The starting design was a nanobody modelled against the MIP18 family-like domain-containing protein from Parvarchaeum. Most of its modelled contacts came from its second complementarity-determining region (CDR2), with further contacts from CDR3 and the adjoining framework. The structures and the binding effects described here were all calculated, and none was measured at the bench.

Target sequence: MEIKVKEEDVIKGLKQCYDPEIPANIYDLGLVYKIEINGTEVNIVMTLTSPFCPVTDYLVEDIRGKVMDFSGATKVNIDITFDPPWTKDNMTDEARAELGI
Starting nanobody sequence: QVQLQESGGGLVQAGGSLTLSCAVSGLTESIHRVGWFRQAPGKEREFVAAIILAYDLPYYTDSVKGRFTISRDNAKNTVFLQMNSLKPEDTAVYYCAASVSRRGRFRGRGEGVDYWGQGTQVTVSS

In silico complex, binder last:
Amino acid sequence: MEIKVKEEDVIKGLKQCYDPEIPANIYDLGLVYKIEINGTEVNIVMTLTSPFCPVTDYLVEDIRGKVMDFSGATKVNIDITFDPPWTKDNMTDEARAELGI
Amino acid sequence: QVQLQESGGGLVQAGGSLTLSCAVSGLTESIHRVGWFRQAPGKEREFVAAIILAYDLPYYTDSVKGRFTISRDNAKNTVFLQMNSLKPEDTAVYYCAASVSRRGRFRGRGEGVDYWGQGTQVTVSS
Repeated sequence: MEIKVKEEDVIKGLKQCYDPEIPANIYDLGLVYKIEINGTEVNIVMTLTSPFCPVTDYLVEDIRGKVMDFSGATKVNIDITFDPPWTKDNMTDEARAELGI
Repeated sequence: QVQLQESGGGLVQAGGSLTLSCAVSGLTESIHRVGWFRQAPGKEREFVAAIILAYDLPYYTDSVKGRFTISRDNAKNTVFLQMNSLKPEDTAVYYCAASVSRRGRFRGRGEGVDYWGQGTQVTVSS
């Protein structure tokens, strides 16, 4: 029997990670562009709310830890891109409700 | 340096509305967040609302969601707090707050704040 990482569990992990400026999780903010799962290896393409974020490394480590914990992934690769850049229009209704908008 | 001047406080009946203003002057291009805290008599100061200027993005404490709206002048010199459906428990001194930091957020009793205004009294009568 082969244990497969499930996207829903990867997403659960991502929802535990919060933006340093905006009090909403990174998945509902619309920062995650792509999730690829190859066995127990997860590849994530995502952006940040600003290319000038001074805490990017802390956020990346938090994401890696939470995704591994929630999904059982043995390796998580994170690719940060600003093409396209994030805008607040990327937010889900859940993020808007969390902010009170 | 940055200076914050609140105005618009006063006495209002429960269910009423009031608009607070915060005029921001000095080195205003360094400001990343402007917001409001409040302190009721005998209570700790608490976060109310903030706007992240770069994104024009507001956020609010739970007790004011749907009733208060934070916004700003297009010239970015003034931030407003529109307070609707006011309750006696909204009675407090309201303080404008500003931050020059690109990281962190306003929360708690004053975390993330670099500059404070002098405060304006809001009293909501039953």

Residues were numbered sequentially along each chain, not by an antibody scheme. In the starting pose, CDR2 lay between two parts of the target: the loop from Pro20 to Pro23, and the surface formed by Trp86, Lys88, Met91 and the C-terminal residues Leu99 to Ile101. The binder's Ile52 sat against the target's Ile22, Leu57 reached Ile22, Lys88, Met91 and Leu99, and Tyr59 covered Pro23 and Leu99. Binder Tyr55 contacted Glu21, Ile22, Thr49 and Trp86. From CDR3, Gly104 paired backbone to backbone with Pro20, while Arg105 rested on Pro23. This design served as the first baseline.

The first mutant carried p.Asp56Glu in CDR2, and its computed binding stayed level with the baseline. Asp56 had formed a salt bridge with the target's Lys88 and a hydrogen bond to it through its own backbone. Glu56 kept the negative charge but made only slight contact with Lys88. The longer side chain may have suited the short distance less well, yet losing these contacts cost little in the prediction. The baseline was retained.

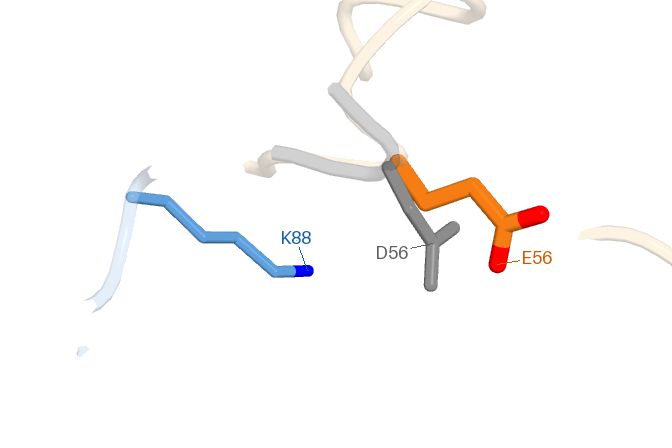
Close-up of p.Asp56Glu, with the old side chain in gray, the new one in orange and the target's Lys88 in blue. Here and below, any dashes link polar atoms that lie close in one sampled model; the text goes by what most predictions agree on, which may be fewer bonds.

The next mutant tested p.Ala54Glu, also in CDR2, and computed binding went up. Neither the small, nonpolar Ala54 nor the charged Glu54 had a steady contact with the target. The recorded gain lay in CDR3, where the side chain of Arg105 now formed a hydrogen bond to the backbone of the target's Asp19. How a change at position 54 would bring this about was not evident from the contacts. The mutant became the baseline.

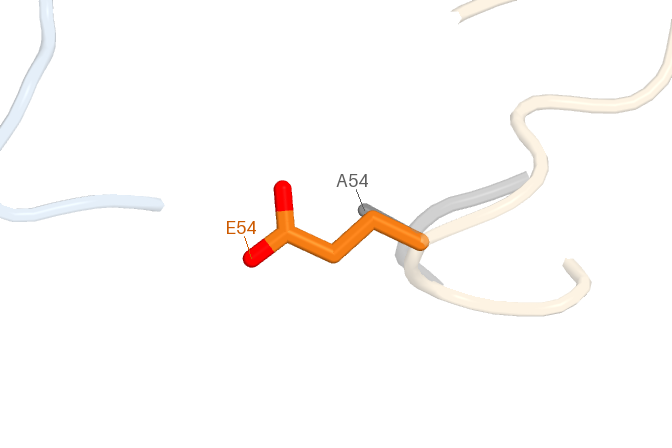
Close-up of p.Ala54Glu, with no target residue close enough to be drawn.

With Glu54 in place, p.Tyr55His was introduced, and the mutant ranked far lower in the computation. Tyr55 had lain against the target's Ile22, Thr49 and Trp86, with its side chain hydrogen-bonded to the backbone of Thr49 and its own backbone hydrogen-bonded to Lys88. No reliable placement was obtained for the histidine mutant, so its contacts could not be compared. Histidine's smaller, more polar ring may have covered this partly greasy surface less well. The baseline stood.

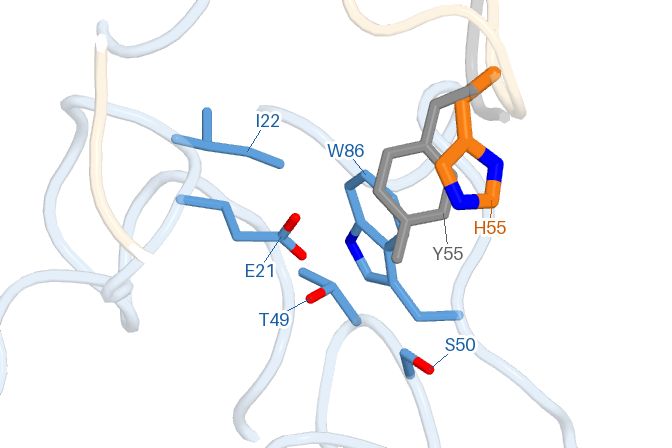
Close-up of p.Tyr55His, laid onto the earlier design's pose, with the target's Glu21, Ile22, Thr49, Ser50 and Trp86.

Mutation p.Ile52Asp, again in CDR2, caused the modelled interface to deteriorate greatly. Ile52 had packed against the target's Ile22, one hydrophobic side chain against another. Aspartate would have put a negative charge there, a likely reason for the loss, although the model gave no dependable pose to examine. The mutant was not adopted.

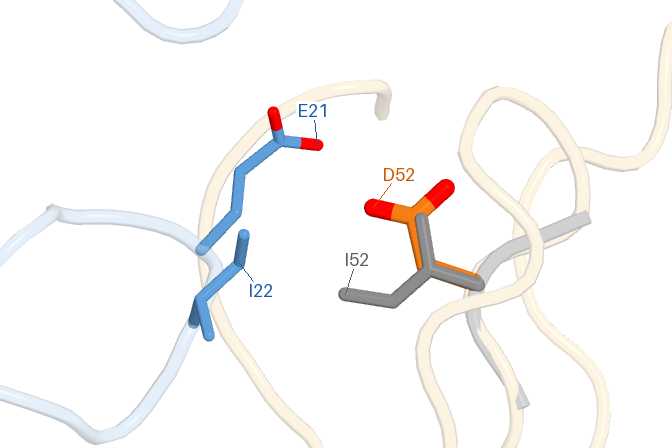
Close-up of p.Ile52Asp, laid onto the earlier design's pose, with the target's Glu21 and Ile22.

At position 57, p.Leu57Ile sent computed binding far down. Leu57 had nestled among the target's Ile22, Lys88 and Leu99. Isoleucine is equally hydrophobic and of the same size, but it branches closer to the backbone, so the shape of the side chain may have mattered here. That remained a tentative reading, since the mutant's position could not be modelled with confidence. The baseline did not change.

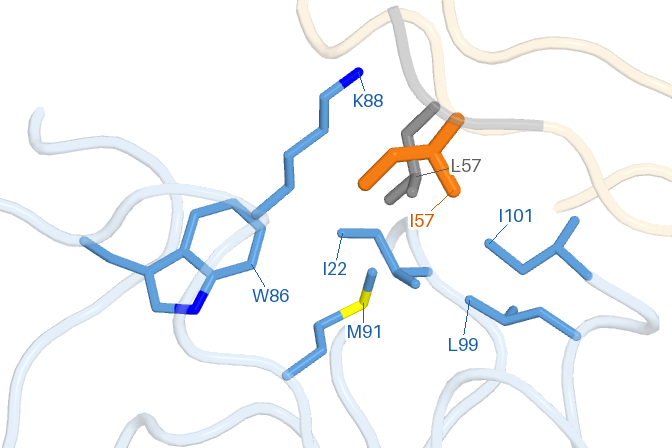
Close-up of p.Leu57Ile, with the target's Ile22, Trp86, Lys88, Met91, Leu99 and Ile101.

The same residue was then replaced by an aromatic one, p.Leu57Tyr, and this mutant too ranked far below the baseline in the computation. Tyrosine is bulkier than leucine and carries a polar hydroxyl group, and either feature could have disturbed the contacts with Ile22, Lys88 and Leu99. Once more the predicted pose was too uncertain to show which. Leu57 was kept.

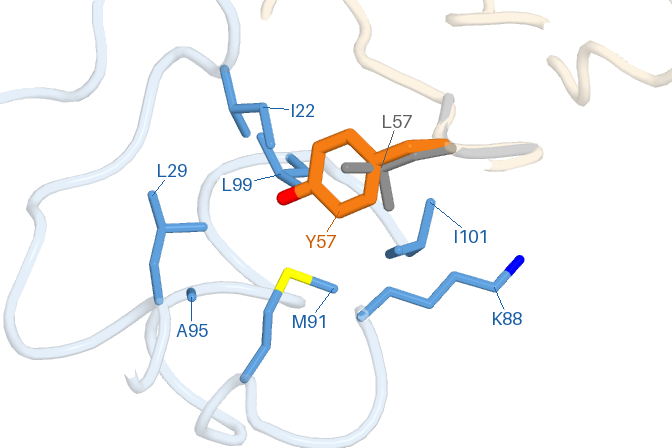
Close-up of p.Leu57Tyr, laid onto the earlier design's pose, with the target's Ile22, Leu29, Lys88, Met91, Ala95, Leu99 and Ile101.

Attention moved to CDR3 with p.Arg105Pro, and the modelled interface improved. Arg105 had hydrogen-bonded to the backbone of the target's Asp19 and packed against Glu21 and Pro23. Pro105 gave up the hydrogen bond but preserved the packing, and in CDR1 the side chain of Arg33 gained a hydrogen bond to the backbone of Glu21. A compact, nonpolar residue seemed sufficient beside Pro23. This mutant, carrying Glu54 and Pro105, was taken forward as the baseline.

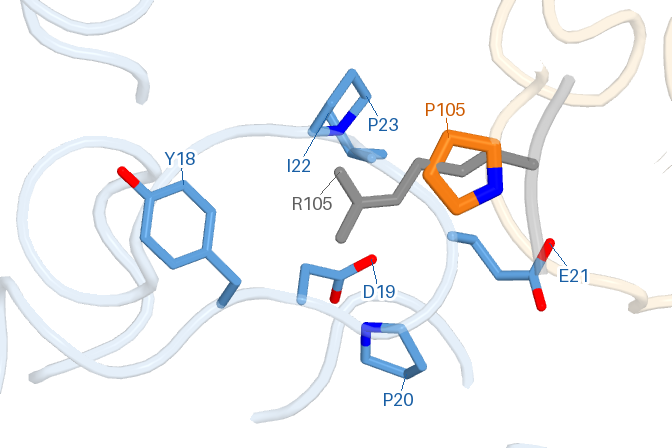
Close-up of p.Arg105Pro, with the target's Tyr18, Asp19, Pro20, Glu21, Ile22 and Pro23.

Mutation p.Tyr55His was repeated on this new baseline, and here its computed ranking was essentially unchanged. Tyr55 had packed on the target's Ile22, Thr49 and Trp86 and hydrogen-bonded to Lys88 through its backbone. His55 still packed on Thr49 and Trp86, and its side chain formed a hydrogen bond to the backbone of Thr49, while the contacts with Ile22 and Lys88 were lost. The new polar contact may have offset those losses. The two backgrounds differed only at position 105, but the contacts did not show why the outcome differed. Tyr55 remained in the baseline.

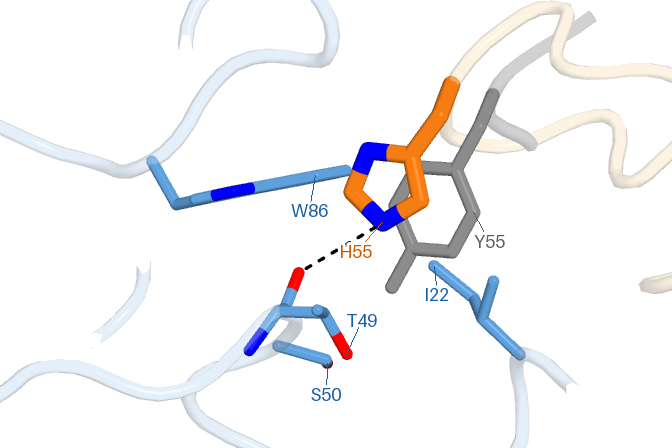
Close-up of p.Tyr55His, with the target's Ile22, Thr49, Ser50 and Trp86.

In CDR1, p.Arg33Val led to a very large drop in computed binding. The side chain of Arg33 had made a salt bridge with the target's Glu21 and a hydrogen bond to that residue's backbone. Valine, uncharged and nonpolar, could make neither, which probably accounted for much of the loss, though no trustworthy pose was available to confirm it. The mutation was left out.

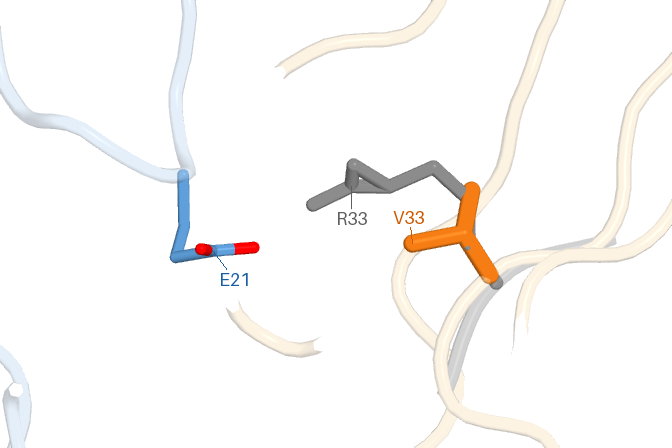
Close-up of p.Arg33Val, laid onto the earlier design's pose, with the target's Glu21.

Mutation p.Arg103Lys, in CDR3, moved the design higher in the computed ranking. Both the old arginine and the new lysine merely grazed the target's Glu21, and both were positively charged. The contacts therefore offered no explanation for the gain. The mutant, with Glu54, Lys103 and Pro105, became the baseline.

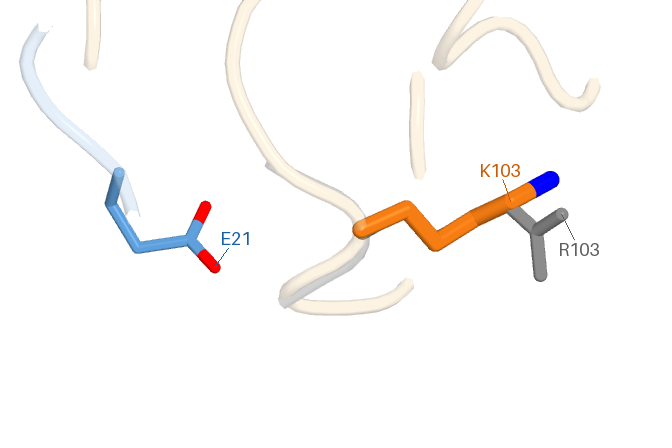
Close-up of p.Arg103Lys, with the target's Glu21.

Position 33 was revisited with p.Arg33His, which left computed binding about where it was. In place of Arg33's salt bridge and backbone-directed hydrogen bond, His33 made a hydrogen bond to the target's Glu21, while the neighbouring His32 lost its own. Unlike valine, histidine is polar and could still engage Glu21, which may be why the change was tolerated. The baseline kept Arg33.

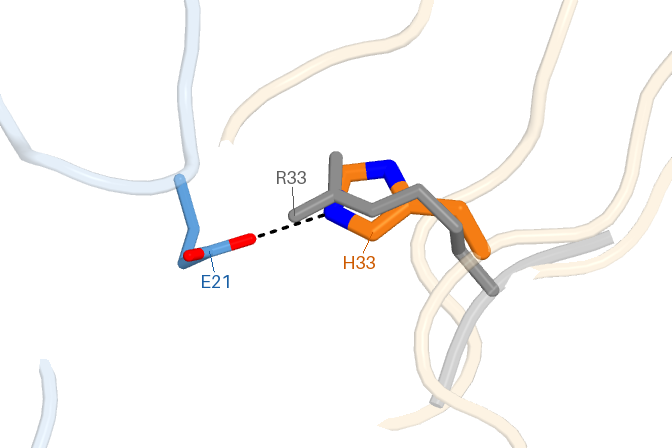
Close-up of p.Arg33His, with the target's Glu21.

At the end of CDR2, p.Pro58Trp made the modelled interface far worse. Pro58 had packed on the target's Ile101, and Trp58 did the same. However, Tyr55 lost both its side-chain hydrogen bond to the backbone of Thr49 and its backbone hydrogen bond to Lys88. The much larger tryptophan may have shifted CDR2 while keeping its own contact. The mutant was set aside.

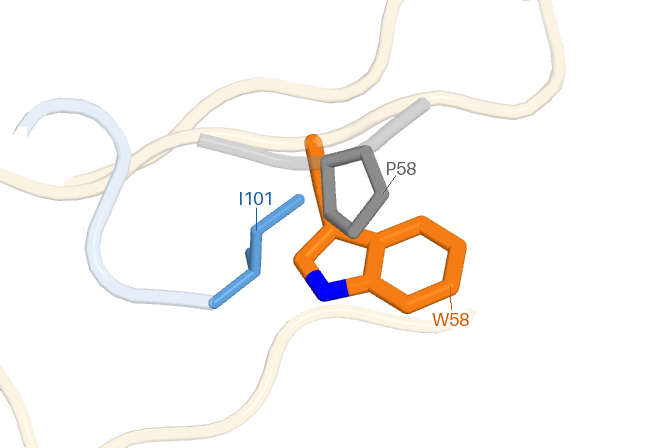
Close-up of p.Pro58Trp, with the target's Ile101.

Mutation p.Gly104Val, in CDR3, lowered computed binding. The backbone of Gly104 had hydrogen-bonded to the target's Glu21, whereas Val104 had only a marginal contact with Pro20. Tyr55 and Arg102 gained polar contacts with Glu21, but the Arg33–Glu21 and Asp56–Lys88 salt bridges disappeared, as did the packing of Tyr55 on Thr49. Adding a side chain where glycine had none may have displaced the loop. The baseline was unaltered.

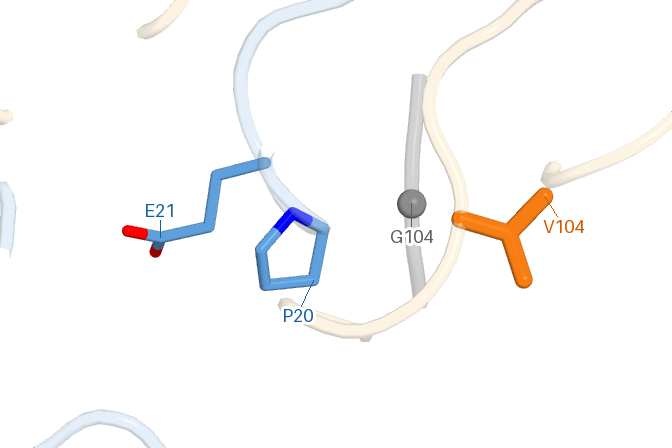
Close-up of p.Gly104Val, with the target's Pro20 and Glu21.

A much larger side chain at the same position, p.Gly104Trp, dropped the mutant far down the computed ranking. Trp104 lost the backbone hydrogen bond to Glu21 and brushed only lightly against Pro20. Tyr55 and Arg102 again gained contacts with Glu21, and the side chain of Lys65 reached the backbone of Ala97, but the Arg33–Glu21 salt bridge was lost. Tryptophan's bulk was a plausible cause. Gly104 stayed.

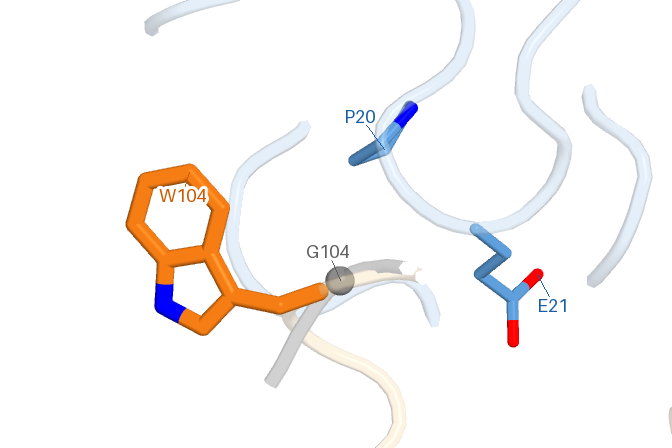
Close-up of p.Gly104Trp, with the target's Pro20 and Glu21.

The smallest of these substitutions, p.Gly104Ala, also brought computed binding down. Ala104 paired backbone to backbone with the target's Pro20 instead of hydrogen-bonding to Glu21. Tyr55 and Arg102 once more picked up contacts with Glu21, while the salt bridges of Arg33 with Glu21 and Asp56 with Lys88 were lost. Even a single methyl group thus appeared unwelcome. The baseline was kept.

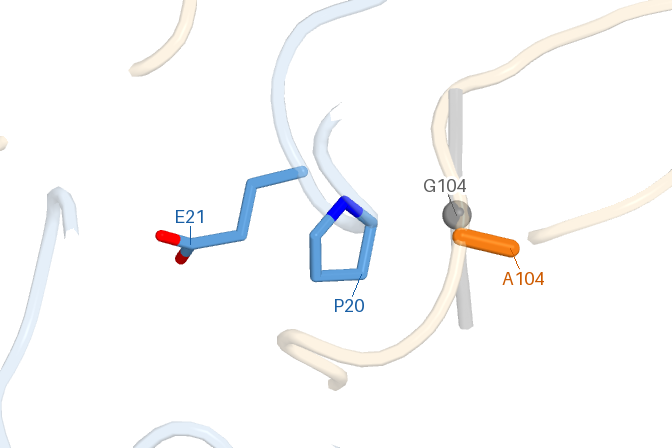
Close-up of p.Gly104Ala, with the target's Pro20 and Glu21.

Returning to CDR2, p.Ile52Met resulted in far weaker predicted binding. Methionine is hydrophobic, as isoleucine is, but longer and more flexible, so it may have fitted less well against the target's Ile22. The model did not settle on a clear pose, which left this unverified. Ile52 was retained.

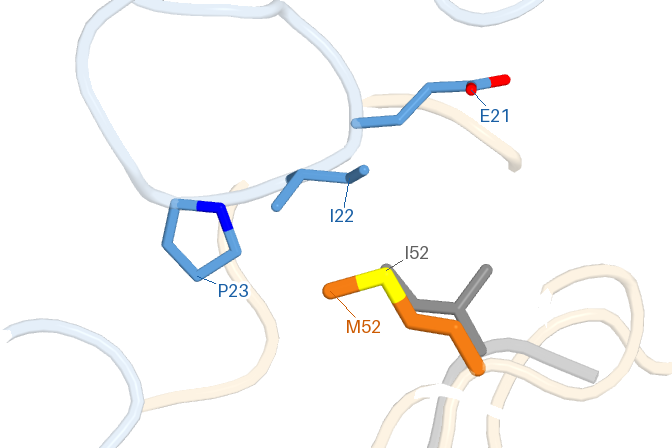
Close-up of p.Ile52Met, with the target's Glu21, Ile22 and Pro23.

In CDR3, p.Pro105Lys ranked lower than the baseline in the computation. Lys105 actually made more contacts than Pro105, packing on the target's Pro20, Glu21, Ile22 and Pro23 and hydrogen-bonding to the backbone of Asp19. Elsewhere, the Arg33–Glu21 salt bridge and the backbone hydrogen bond of Gly104 were lost, and Glu54 came close to the like-charged Glu21. These changes may have outweighed the local gains, including new contacts from Tyr55 and Arg102 to Glu21. Pro105 was kept.

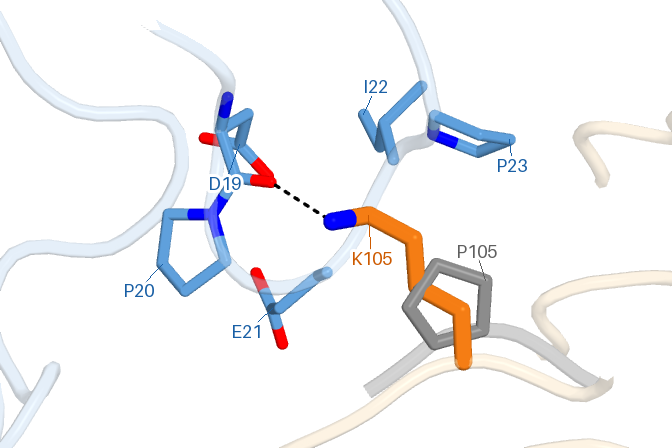
Close-up of p.Pro105Lys, with the target's Asp19, Pro20, Glu21, Ile22 and Pro23.

Mutation p.Pro58Met brought a steep fall in computed binding. Met58 had only a weak contact with the target's Leu99 and Ile101, where Pro58 had packed firmly on Ile101. Lys65 gained a hydrogen bond to the backbone of Ala97, but Gly104 lost its hydrogen bond to Glu21. The flexible methionine may have been a poor substitute for the rigid proline. The baseline was not replaced.

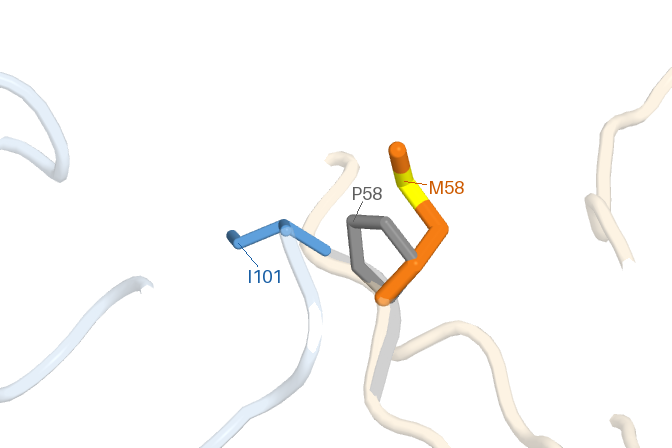
Close-up of p.Pro58Met, with the target's Ile101.

With p.Tyr59Met, also in CDR2, the modelled interface deteriorated severely. Tyr59 had packed its aromatic ring on the target's Pro23 and Leu99. Methionine is hydrophobic but lacks a ring, which may have reduced this coverage, although the mutant's pose was too uncertain to test the idea. Tyr59 was retained.

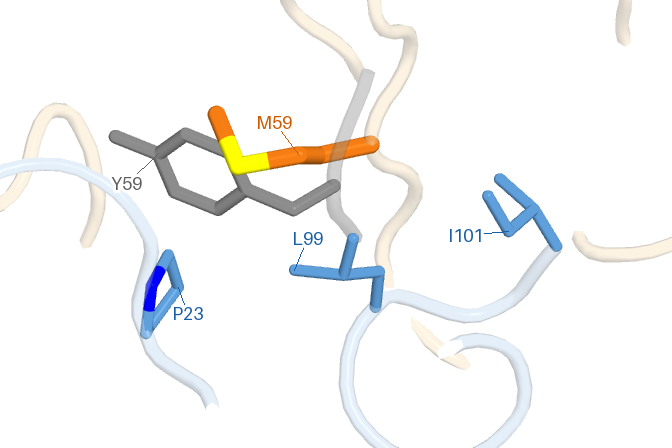
Close-up of p.Tyr59Met, with the target's Pro23, Leu99 and Ile101.

The best design overall was therefore the baseline carrying p.Ala54Glu, p.Arg103Lys and p.Arg105Pro. It ranked far above the starting nanobody in the computation, with moderate confidence in its predicted interface.

Final nanobody sequence: QVQLQESGGGLVQAGGSLTLSCAVSGLTESIHRVGWFRQAPGKEREFVAAIILEYDLPYYTDSVKGRFTISRDNAKNTVFLQMNSLKPEDTAVYYCAASVSRKGPFRGRGEGVDYWGQGTQVTVSS

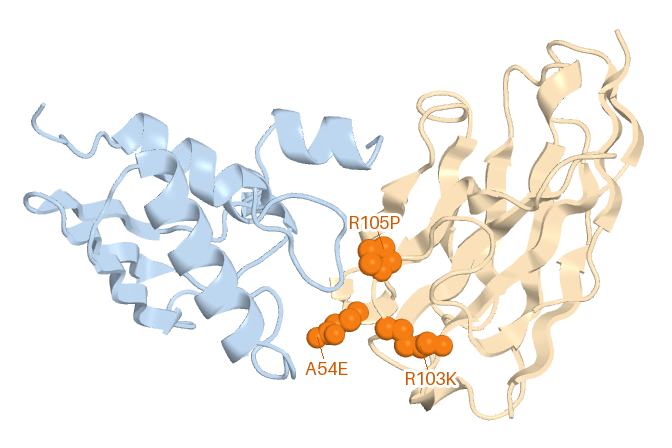
The whole final complex, with the target in pale blue, the binder in pale orange and the side chains that differ from the start as orange spheres.

Taken together, the predictions favoured a binder that set a closely fitted, largely hydrophobic CDR2 against the target's Ile22, Pro23, Leu99 and Ile101. Ile52, Leu57, Pro58 and Tyr59 carried this surface, and every substitution tried at them was predicted to be far worse, including hydrophobic ones. Hydrophobicity alone was therefore not enough, and shape probably mattered as well. An aromatic residue was favoured at position 55, beside Thr49 and Trp86; histidine there was neutral in one background and severely unfavourable in another, so tyrosine was the safer choice.

Around the target's Glu21, the predictions favoured a polar partner at position 33. Arginine and histidine ranked alike, whereas valine was to be avoided. Position 104 favoured glycine, since alanine, valine and tryptophan all lowered computed binding. Position 105 favoured compact proline over arginine or lysine, even though both longer side chains reached Asp19. The salt bridge from position 56 to Lys88 appeared dispensable, as glutamate ranked level with aspartate despite losing it. Glutamate at position 54 and lysine at position 103 were also favoured, but their contacts did not explain why, so they offered weaker grounds for a general rule.